The target was a Panacea domain-containing protein from Rheinheimera, possibly a single domain of the full protein. The site comprised a helix end with its adjoining loop, a neighbouring acidic patch, and a long helical stretch near the C terminus.

Target sequence: MYSETRAAQMAAFMLQLHGGRMPYLKLIKLMYLAERKAMALWGESITGDSFVAMTRGPVLSQTYDLIKTGSRYPVEKGWEYYVKDEANHEVSLARAVDDDDFADLSLAETDILENIFSEFGAKDQWQLVDYTHDGNCPEWRDPDGSSLPIRPQDIFIALTNDVNKAAKLTDRYRENLQLKEQKRKIL

Starting minibinder, 94 residues: GLEELSDEIDKLAAETASRMLKGEDYRKEFIKLLKKLNEFKKAVSSDTAKKKLLWVKIIISDGYSQARIPIEEKEEIVKALNKILQEILRSENN

Co-folded model of the target and the binder:
Amino acid sequence: MYSETRAAQMAAFMLQLHGGRMPYLKLIKLMYLAERKAMALWGESITGDSFVAMTRGPVLSQTYDLIKTGSRYPVEKGWEYYVKDEANHEVSLARAVDDDDFADLSLAETDILENIFSEFGAKDQWQLVDYTHDGNCPEWRDPDGSSLPIRPQDIFIALTNDVNKAAKLTDRYRENLQLKEQKRKIL
Amino acid sequence: GLEELSDEIDKLAAETASRMLKGEDYRKEFIKLLKKLNEFKKAVSSDTAKKKLLWVKIIISDGYSQARIPIEEKEEIVKALNKILQEILRSENN
Repeated sequence: MYSETRAAQMAAFMLQLHGGRMPYLKLIKLMYLAERKAMALWGESITGDSFVAMTRGPVLSQTYDLIKTGSRYPVEKGWEYYVKDEANHEVSLARAVDDDDFADLSLAETDILENIFSEFGAKDQWQLVDYTHDGNCPEWRDPDGSSLPIRPQDIFIALTNDVNKAAKLTDRYRENLQLKEQKRKIL
Repeated sequence: GLEELSDEIDKLAAETASRMLKGEDYRKEFIKLLKKLNEFKKAVSSDTAKKKLLWVKIIISDGYSQARIPIEEKEEIVKALNKILQEILRSENN
């Protein structure tokens, strides 16, 4: 269900908007906020990643692992094709990119990325951490030195402030994942 | 016959999804799809009806997910398909 290629393209899109290089903590926060917006607009994620609360705010779990350790099972034009490590806890574009490099992302998805960058791209990584701590992401709880899962229902509760509406959105989210899995088994 | 009805359901589902992806009005095709599903469910076993509905759900969900249909519009589509599922399940209790 998780798509490394879509995550890599999202990261590359954010990097190109910022001039090709940024702190990885900033990158993962911008990507989290984009996924959060997709959940609000469509009830679905862009990458299929899991959400996790860490001390420095929420992250996309598998994407964070790609940043920290690289791809264990690289795919064609995946994470390391587009994103490389830099000094000072930064990441950068591994290559020049153009519109053809974002073919897995729809216009609606790149619109989210542009809008998130327009709103948050001028903040540094610590301002973004503060934003996620200051009640703007109520799905985040301090994990007390470890990590805690952020379930889809936690995000929908935060977005709707309505437990019943959030439960319906959560059921729909899970149903869509099951349909995608059943499609894969038929193929 | 039933084979022709089943094929027509597959074609309507594909056309509905295609229109979603193109940003075109898909409502007429979707309403016709629902009518054909109701005919089909009355003519086949509940297991056969559930399998066809599952296939239709897969095709339609691909369409609205790729087209990024707004959540409220998606819920109307899902509600209509789930109503047919509930009717199939209700007939199993008889």

The binder faced this site with its third and fourth helices and the loop between them. All structures and binding effects described here were computed, not measured. Each step applied swaps to the best design so far, called the parent sequence.

## Step 1: Positions 48 and 90

Binder threonine 48 was changed to glutamate and arginine 90 to alanine. Neither had steady contact with the target. Predicted binding was essentially unchanged, and neither swap was kept. The new residues also made no steady contacts, which probably explained the indifference.

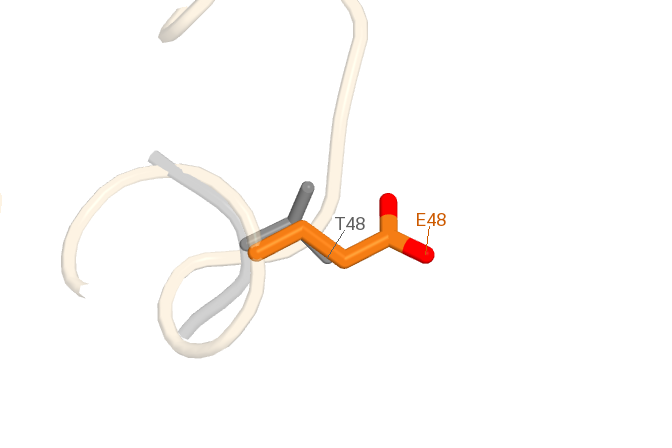
Threonine 48 to glutamate, with the old side chain gray and the new one orange; target residues, blue in other close-ups, are too distant to appear. Each close-up shows one of several predicted models, with close polar atoms joined by dashes; the description keeps to bonds found in a majority of the models.

## Step 2: Position 74

Lysine 74 to arginine altered a fourth-helix residue that hydrogen-bonded to the backbone of target Trp42 and formed a salt bridge with target Glu44. The swap was predicted to boost binding and entered the parent sequence. Arginine preserved both interactions and also packed against Trp42. Its flat guanidinium group suits aromatic neighbours, which may have helped in this background.

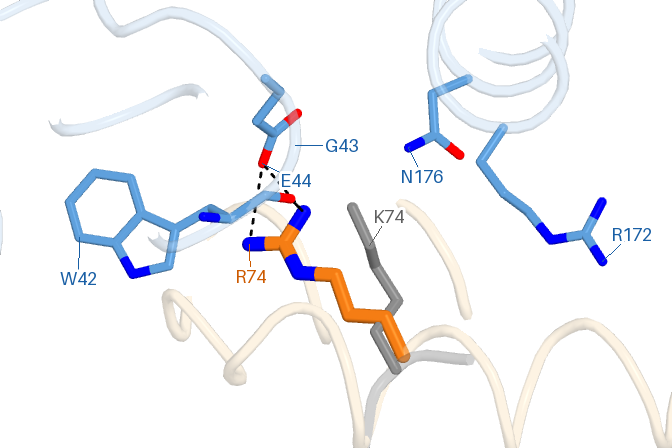
Lysine 74 to arginine beside target Trp42, Gly43 and Glu44.

## Step 3: Positions 54 and 65

Two third-helix swaps were combined: leucine 54 to isoleucine and serine 65 to aspartate. The leucine had packed against target Gln182, and the serine had hydrogen-bonded to target Glu44. The variant ranked far lower and was discarded. It had no reliable bound structure from which to read contacts. Aspartate might have been repelled by Glu44, although the isoleucine could also have contributed.

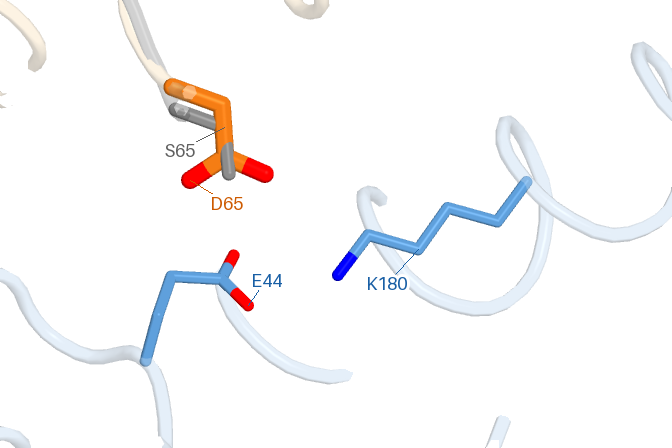
Serine 65 to aspartate, with target Glu44 and Lys180.

## Step 4: Positions 54 and 64

Leucine 54 was changed to phenylalanine and tyrosine 64 to tryptophan. These residues had, respectively, rested against target Gln182 and hydrogen-bonded to target Asn176. Predicted binding was sharply reduced, so the parent sequence stood. The model could not place the variant with confidence. Added bulk or loss of the tyrosine hydroxyl was a possible cause.

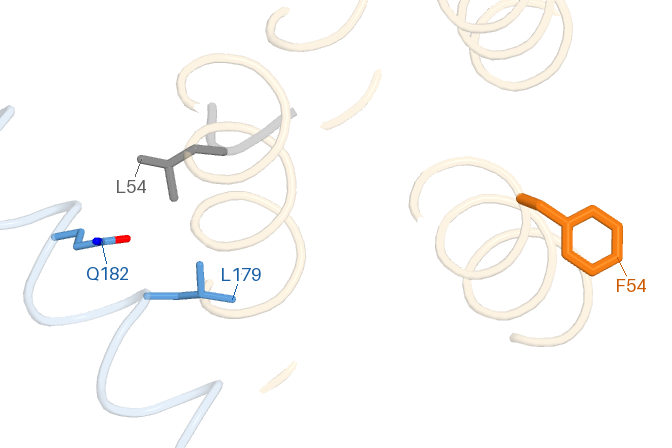
Leucine 54 to phenylalanine, overlaid on the earlier design's pose near target Leu179 and Gln182.

## Step 5: Positions 61, 64, 68 and 74

The swaps were serine 61 to arginine, tyrosine 64 to glutamate, arginine 68 to asparagine and arginine 74 to valine. Ser61 had only grazed the target, while Tyr64 bonded to Asn176 and Arg74 engaged Trp42 and Glu44. From the binder's loop, Arg68 formed salt bridges with target Glu44 and Glu109 and packed against Trp42, Ala108 and Glu109, despite the like charge of nearby target Arg6.

This was a far poorer predicted binder and was dropped. Its position on the target was uncertain. Removing both arginines plausibly left the acidic patch without partners, though no swap was isolated.

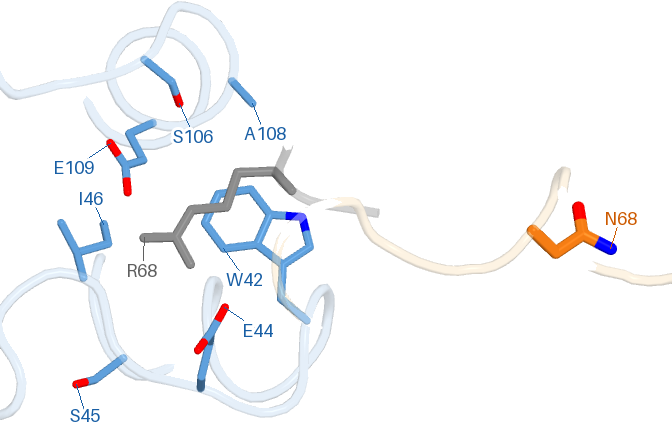
Arginine 68 to asparagine, overlaid on the earlier pose near target Trp42, Glu44 and Glu109.

## Step 6: Positions 55 and 70

Tryptophan 55 to tyrosine was paired with proline 70 to leucine. The tryptophan had packed against target Ile186, whereas the loop proline scarcely reached target Leu41. Predicted binding was greatly improved, and both swaps were carried forward.

Tyr55 kept the Ile186 contact, Leu70 packed against Leu41, and binder Asp62 regained packing against target Lys183. The hydrophobic contact, a loop freed from proline's constraint, or the smaller aromatic ring could each have helped.

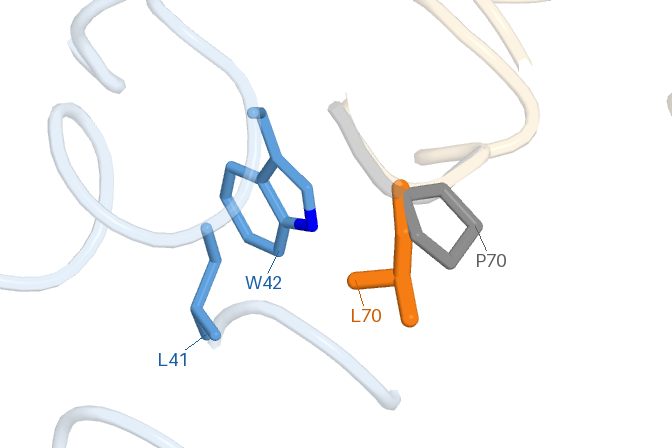
Proline 70 to leucine beside target Leu41 and Trp42.

## Step 7: Positions 70 and 74

Leucine 70 was changed to lysine and arginine 74 to glutamine, replacing the residues that lay against target Leu41 and against Trp42 and Glu44. The variant ranked about level with the parent sequence, which was retained.

Lys70 only brushed the target. Gln74 kept the hydrogen bond to the Trp42 backbone but lost the packing and salt bridge, while binder Arg68 gained a hydrogen bond to the backbone of target Ser45. That bond may have compensated, and the lost contacts were evidently dispensable in this combination.

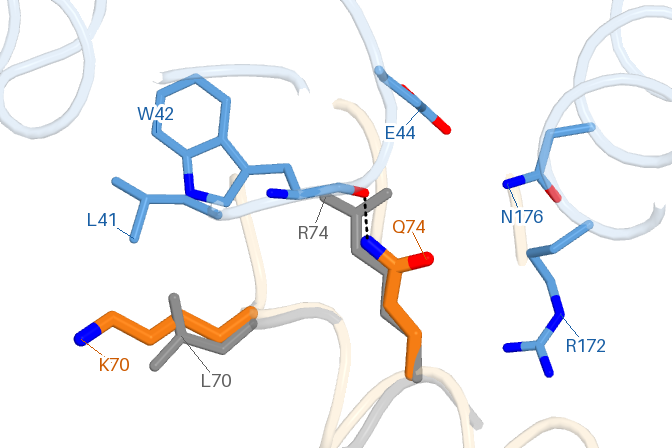
Arginine 74 to glutamine and leucine 70 to lysine, with target Leu41, Trp42 and Glu44.

## Step 8: Position 86

Glutamine 86 to glutamate changed a fourth-helix residue with no lasting target contact. The model showed no appreciable change in binding, and the swap was not adopted. Glutamate likewise found no partner, so its charge probably mattered little.

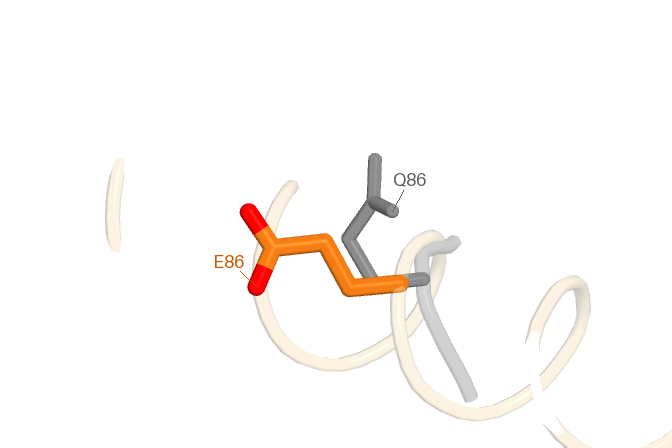
Glutamine 86 to glutamate, with no target residue near enough to draw.

## Step 9: Positions 54, 62, 70 and 71

This step combined leucine 54 to isoleucine, aspartate 62 to tyrosine, leucine 70 to glycine and isoleucine 71 to methionine. Leu54 now touched the target only lightly, Asp62 formed a salt bridge with Lys183, and Leu70 lay against Leu41. Ile71 packed against target Leu41, Trp42 and Leu169, and its backbone hydrogen-bonded to that of Leu41.

By the model, the variant was much less likely to bind, and it was set aside. No dependable complex emerged. Losing the salt bridge or reshaping the hydrophobic cluster might have been responsible.

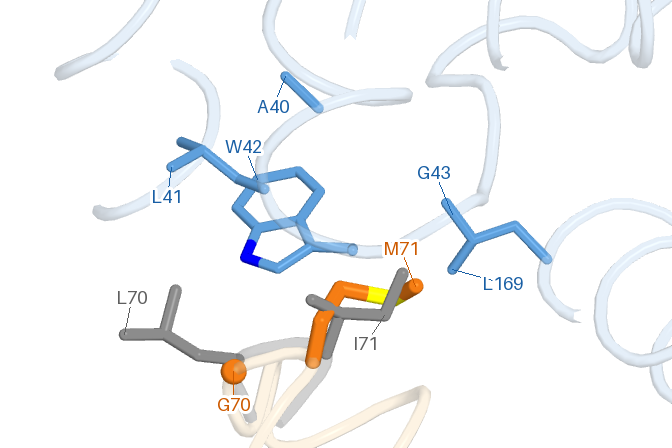
Isoleucine 71 to methionine and leucine 70 to glycine, near target Leu41, Trp42 and Leu169.

## Step 10: Positions 55 and 68

Tyrosine 55 was changed to valine and arginine 68 to aspartate. Tyr55 had covered target Ile186, and Arg68 had paired with Glu44 and Glu109 while its backbone bonded to Trp42. The pair was predicted to diminish binding severely and was rejected. Although the bound arrangement was unresolved, aspartate would probably have repelled the glutamates, and valine might have fallen short of Ile186.

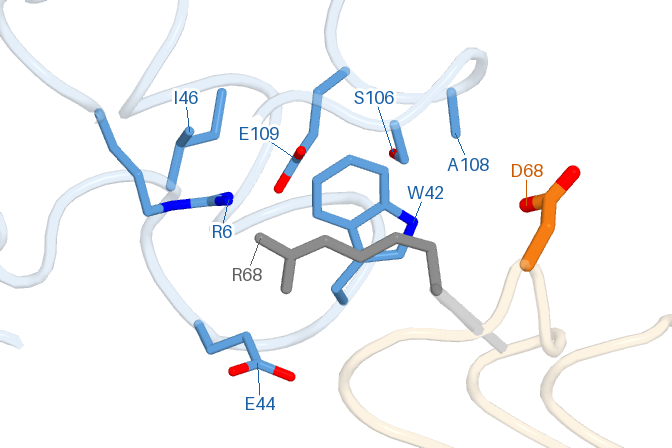
Arginine 68 to aspartate, overlaid on the earlier pose near target Arg6, Glu44 and Glu109.

## Step 11: Positions 58 and 68

Isoleucine 58 to proline accompanied arginine 68 to glutamine. Ile58 had packed against target Gln182 and Lys183, and Arg68 had occupied the acidic patch. The variant ranked far below the parent sequence and went no further. It lacked a trustworthy placement. Proline could have disrupted the third helix, and neutral glutamine could not replace the salt bridges.

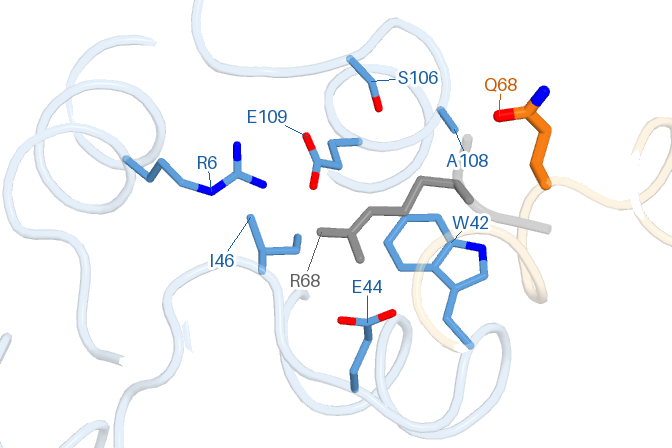
Arginine 68 to glutamine, overlaid on the earlier pose near target Trp42, Glu44 and Glu109.

## Step 12: Position 78

Valine 78, which packed against target Arg172, was changed to glutamine. Predicted binding was reduced, and valine stayed. Glutamine still packed against Arg172, so the contacts did not explain the loss. A compact nonpolar group may have better suited the arginine's aliphatic stem.

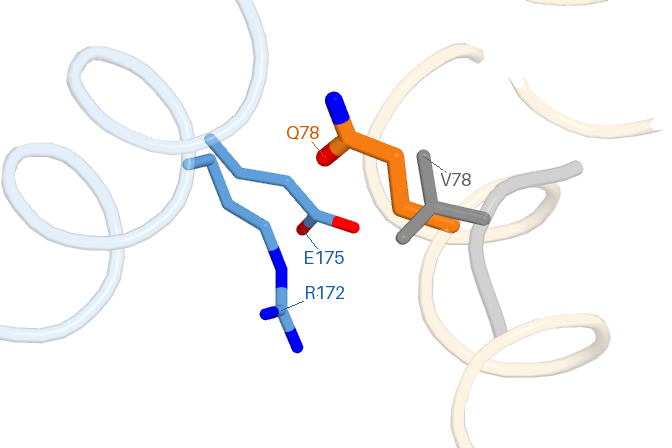
Valine 78 to glutamine, with target Arg172 and Glu175.

## Step 13: Positions 57, 68, 71 and 82

The swaps were lysine 57 to proline, arginine 68 to glycine, isoleucine 71 to valine and asparagine 82 to tyrosine. Lys57 had packed against target Leu179, Arg68 against the acidic patch and Ile71 against the cluster around Trp42; Asn82 had just grazed Arg172. The result was a much poorer predicted binder and was not kept. With no credible complex to inspect, a helix-breaking proline and the missing arginine were both plausible causes.

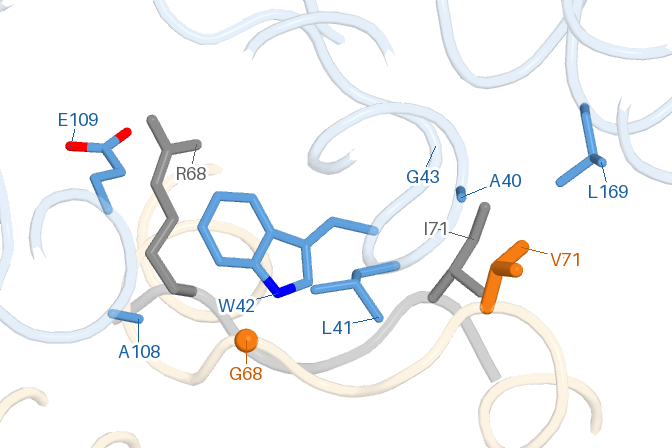
Arginine 68 to glycine and isoleucine 71 to valine, near target Leu41, Trp42, Glu109 and Leu169.

## Step 14: Position 62

Aspartate 62 to glutamate lengthened the side chain that packed and formed a salt bridge with target Lys183. The swap was predicted to diminish binding, so aspartate remained. Both interactions survived and thus offered no explanation. The extra methylene may have made the pairing less well ordered.

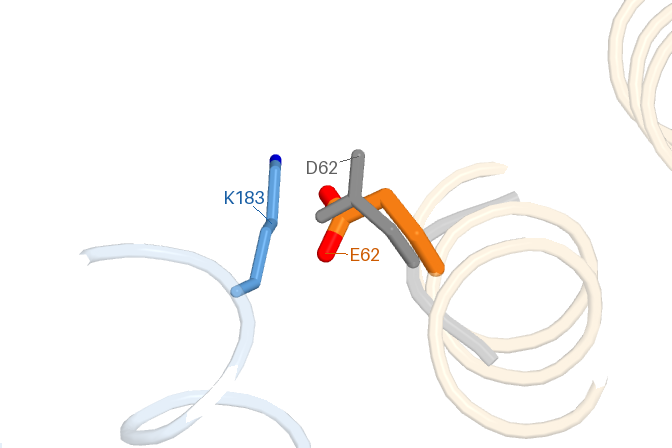
Aspartate 62 to glutamate beside target Lys183.

## Step 15: Positions 57, 68, 71 and 82

Lysine 57 was changed to glycine, arginine 68 to serine, isoleucine 71 to glutamate and asparagine 82 to arginine. Their main target neighbours had been, in order, Leu179, the Glu44 and Glu109 pair, the Trp42 cluster and, marginally, Arg172. Predicted binding fell steeply, and the variant was abandoned. Its docking was uncertain. Besides the loss of Arg68, placing a carboxylate among hydrophobic residues was probably costly.

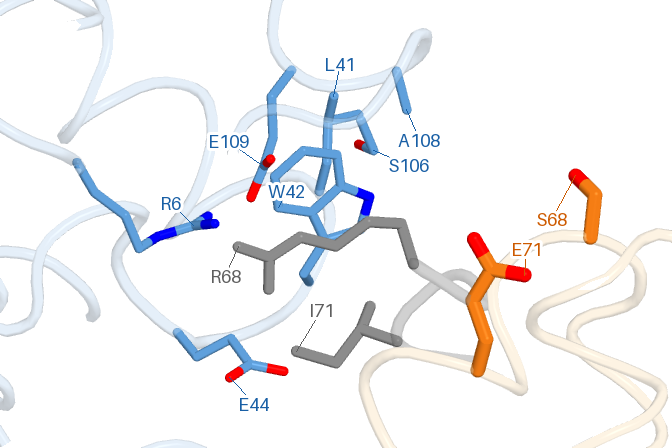
Arginine 68 to serine and isoleucine 71 to glutamate, overlaid on the earlier pose near target Leu41, Trp42, Glu44 and Glu109.

## Step 16: Positions 70, 74, 75 and 82

This step joined leucine 70 to valine, arginine 74 to lysine, glutamate 75 to aspartate and asparagine 82 to glutamine. Leu70 had touched target Leu41, and Arg74 had engaged Trp42 and Glu44. Glu75 had formed a salt bridge with target Arg172, which Asn82 barely reached.

The variant ranked far lower and was not adopted. No convincing bound structure was obtained. Each swap was chemically conservative, but small changes in reach, such as the shorter acid facing Arg172, may have added up.

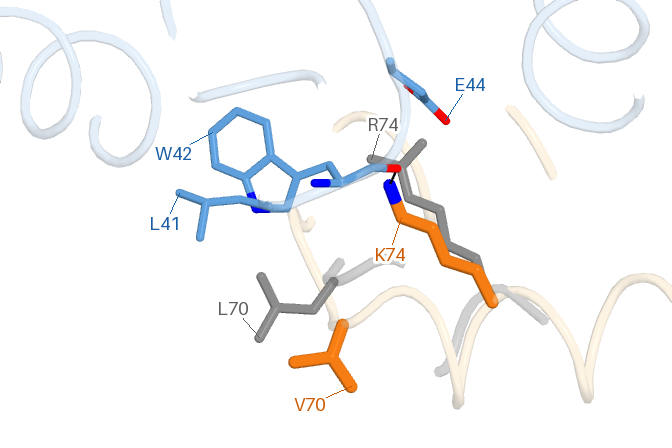
Arginine 74 to lysine and leucine 70 to valine, with target Leu41, Trp42 and Glu44.

## Step 17: Positions 58, 69, 80 and 85

The swaps were isoleucine 58 to valine, isoleucine 69 to alanine, alanine 80 to glycine and leucine 85 to glutamate. Ile58 had packed against target Gln182 and Lys183, Ile69 had skimmed Trp42, and the others had no steady target contact. The variant was a better predicted binder and became the parent sequence.

Val58 packed only against Lys183, Ala69 remained peripheral, and Gly80 and Glu85 made no steady contacts. Elsewhere, binder Leu54 gained packing against Ile186 and Arg74 against Glu44, while Arg68 lost its packing against Glu109. The binder may have settled slightly differently, but no single swap could be credited.

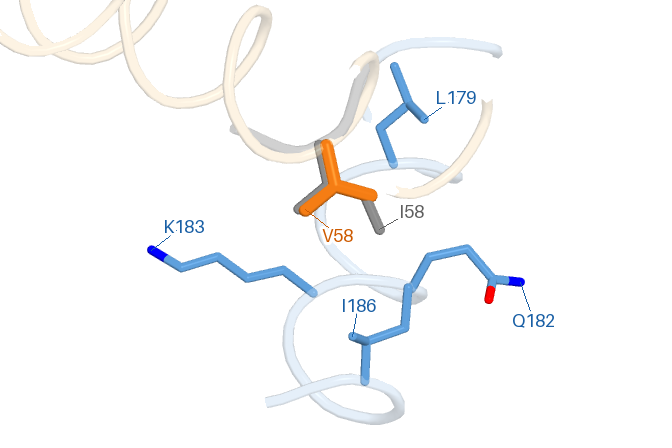
Isoleucine 58 to valine, with target Leu179, Gln182, Lys183 and Ile186.

## Step 18: Position 74

Arginine 74 to tryptophan replaced the residue that packed and bonded with target Trp42 and Glu44. By the model, binding became far less likely, and arginine was retained. The variant could not be positioned reliably. Because glutamine had been tolerated in step 7, the rigid, bulky ring seemed a likelier cause than loss of charge alone.

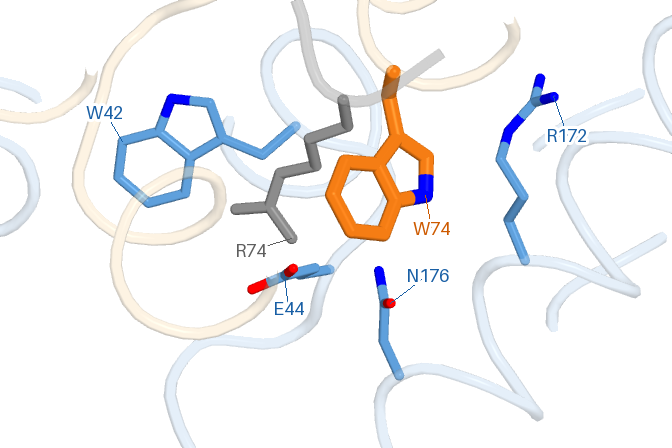
Arginine 74 to tryptophan, with target Trp42, Glu44, Arg172 and Asn176.

## What the predictions favored

The best design carried the swaps from steps 2, 6 and 17. It ranked far higher than the starting design, and its interface was predicted with confidence.

Final sequence: GLEELSDEIDKLAAETASRMLKGEDYRKEFIKLLKKLNEFKKAVSSDTAKKKLLYVKVIISDGYSQARALIEEREEIVKGLNKIEQEILRSENN

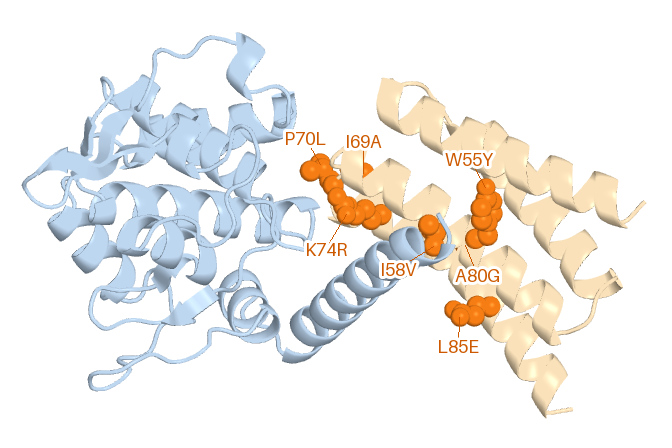
The final complex, with the target pale blue, the binder pale orange and side chains that differ from the start as orange spheres.

Around the binder's loop, the predictions favored arginine at 68 to pair with target Glu44 and Glu109, and serine at 65 to hydrogen-bond with Glu44. Every variant lacking Arg68 ranked far lower, although each carried other swaps. Hydrophobic Ile71 and Leu70 met the surface around target Leu41, with lysine also tolerated at 70. Position 74 suited a long, flexible hydrogen-bond donor for the Trp42 backbone, with arginine preferred to lysine.

Along the target's C-terminal helix, the favored binder had Glu75 and compact Val78 against Arg172, Lys57 against Glu175 and Leu179, and short, acidic Asp62 with Val58 against Lys183. Leu54 and aromatic Tyr55 covered Ile186.

Single swaps argued against tryptophan at 74, glutamine at 78 and glutamate at 62. Combined swaps suggested, less firmly, avoiding acidic side chains at 65, 68 or 71, proline within the third helix, and shortening Glu75.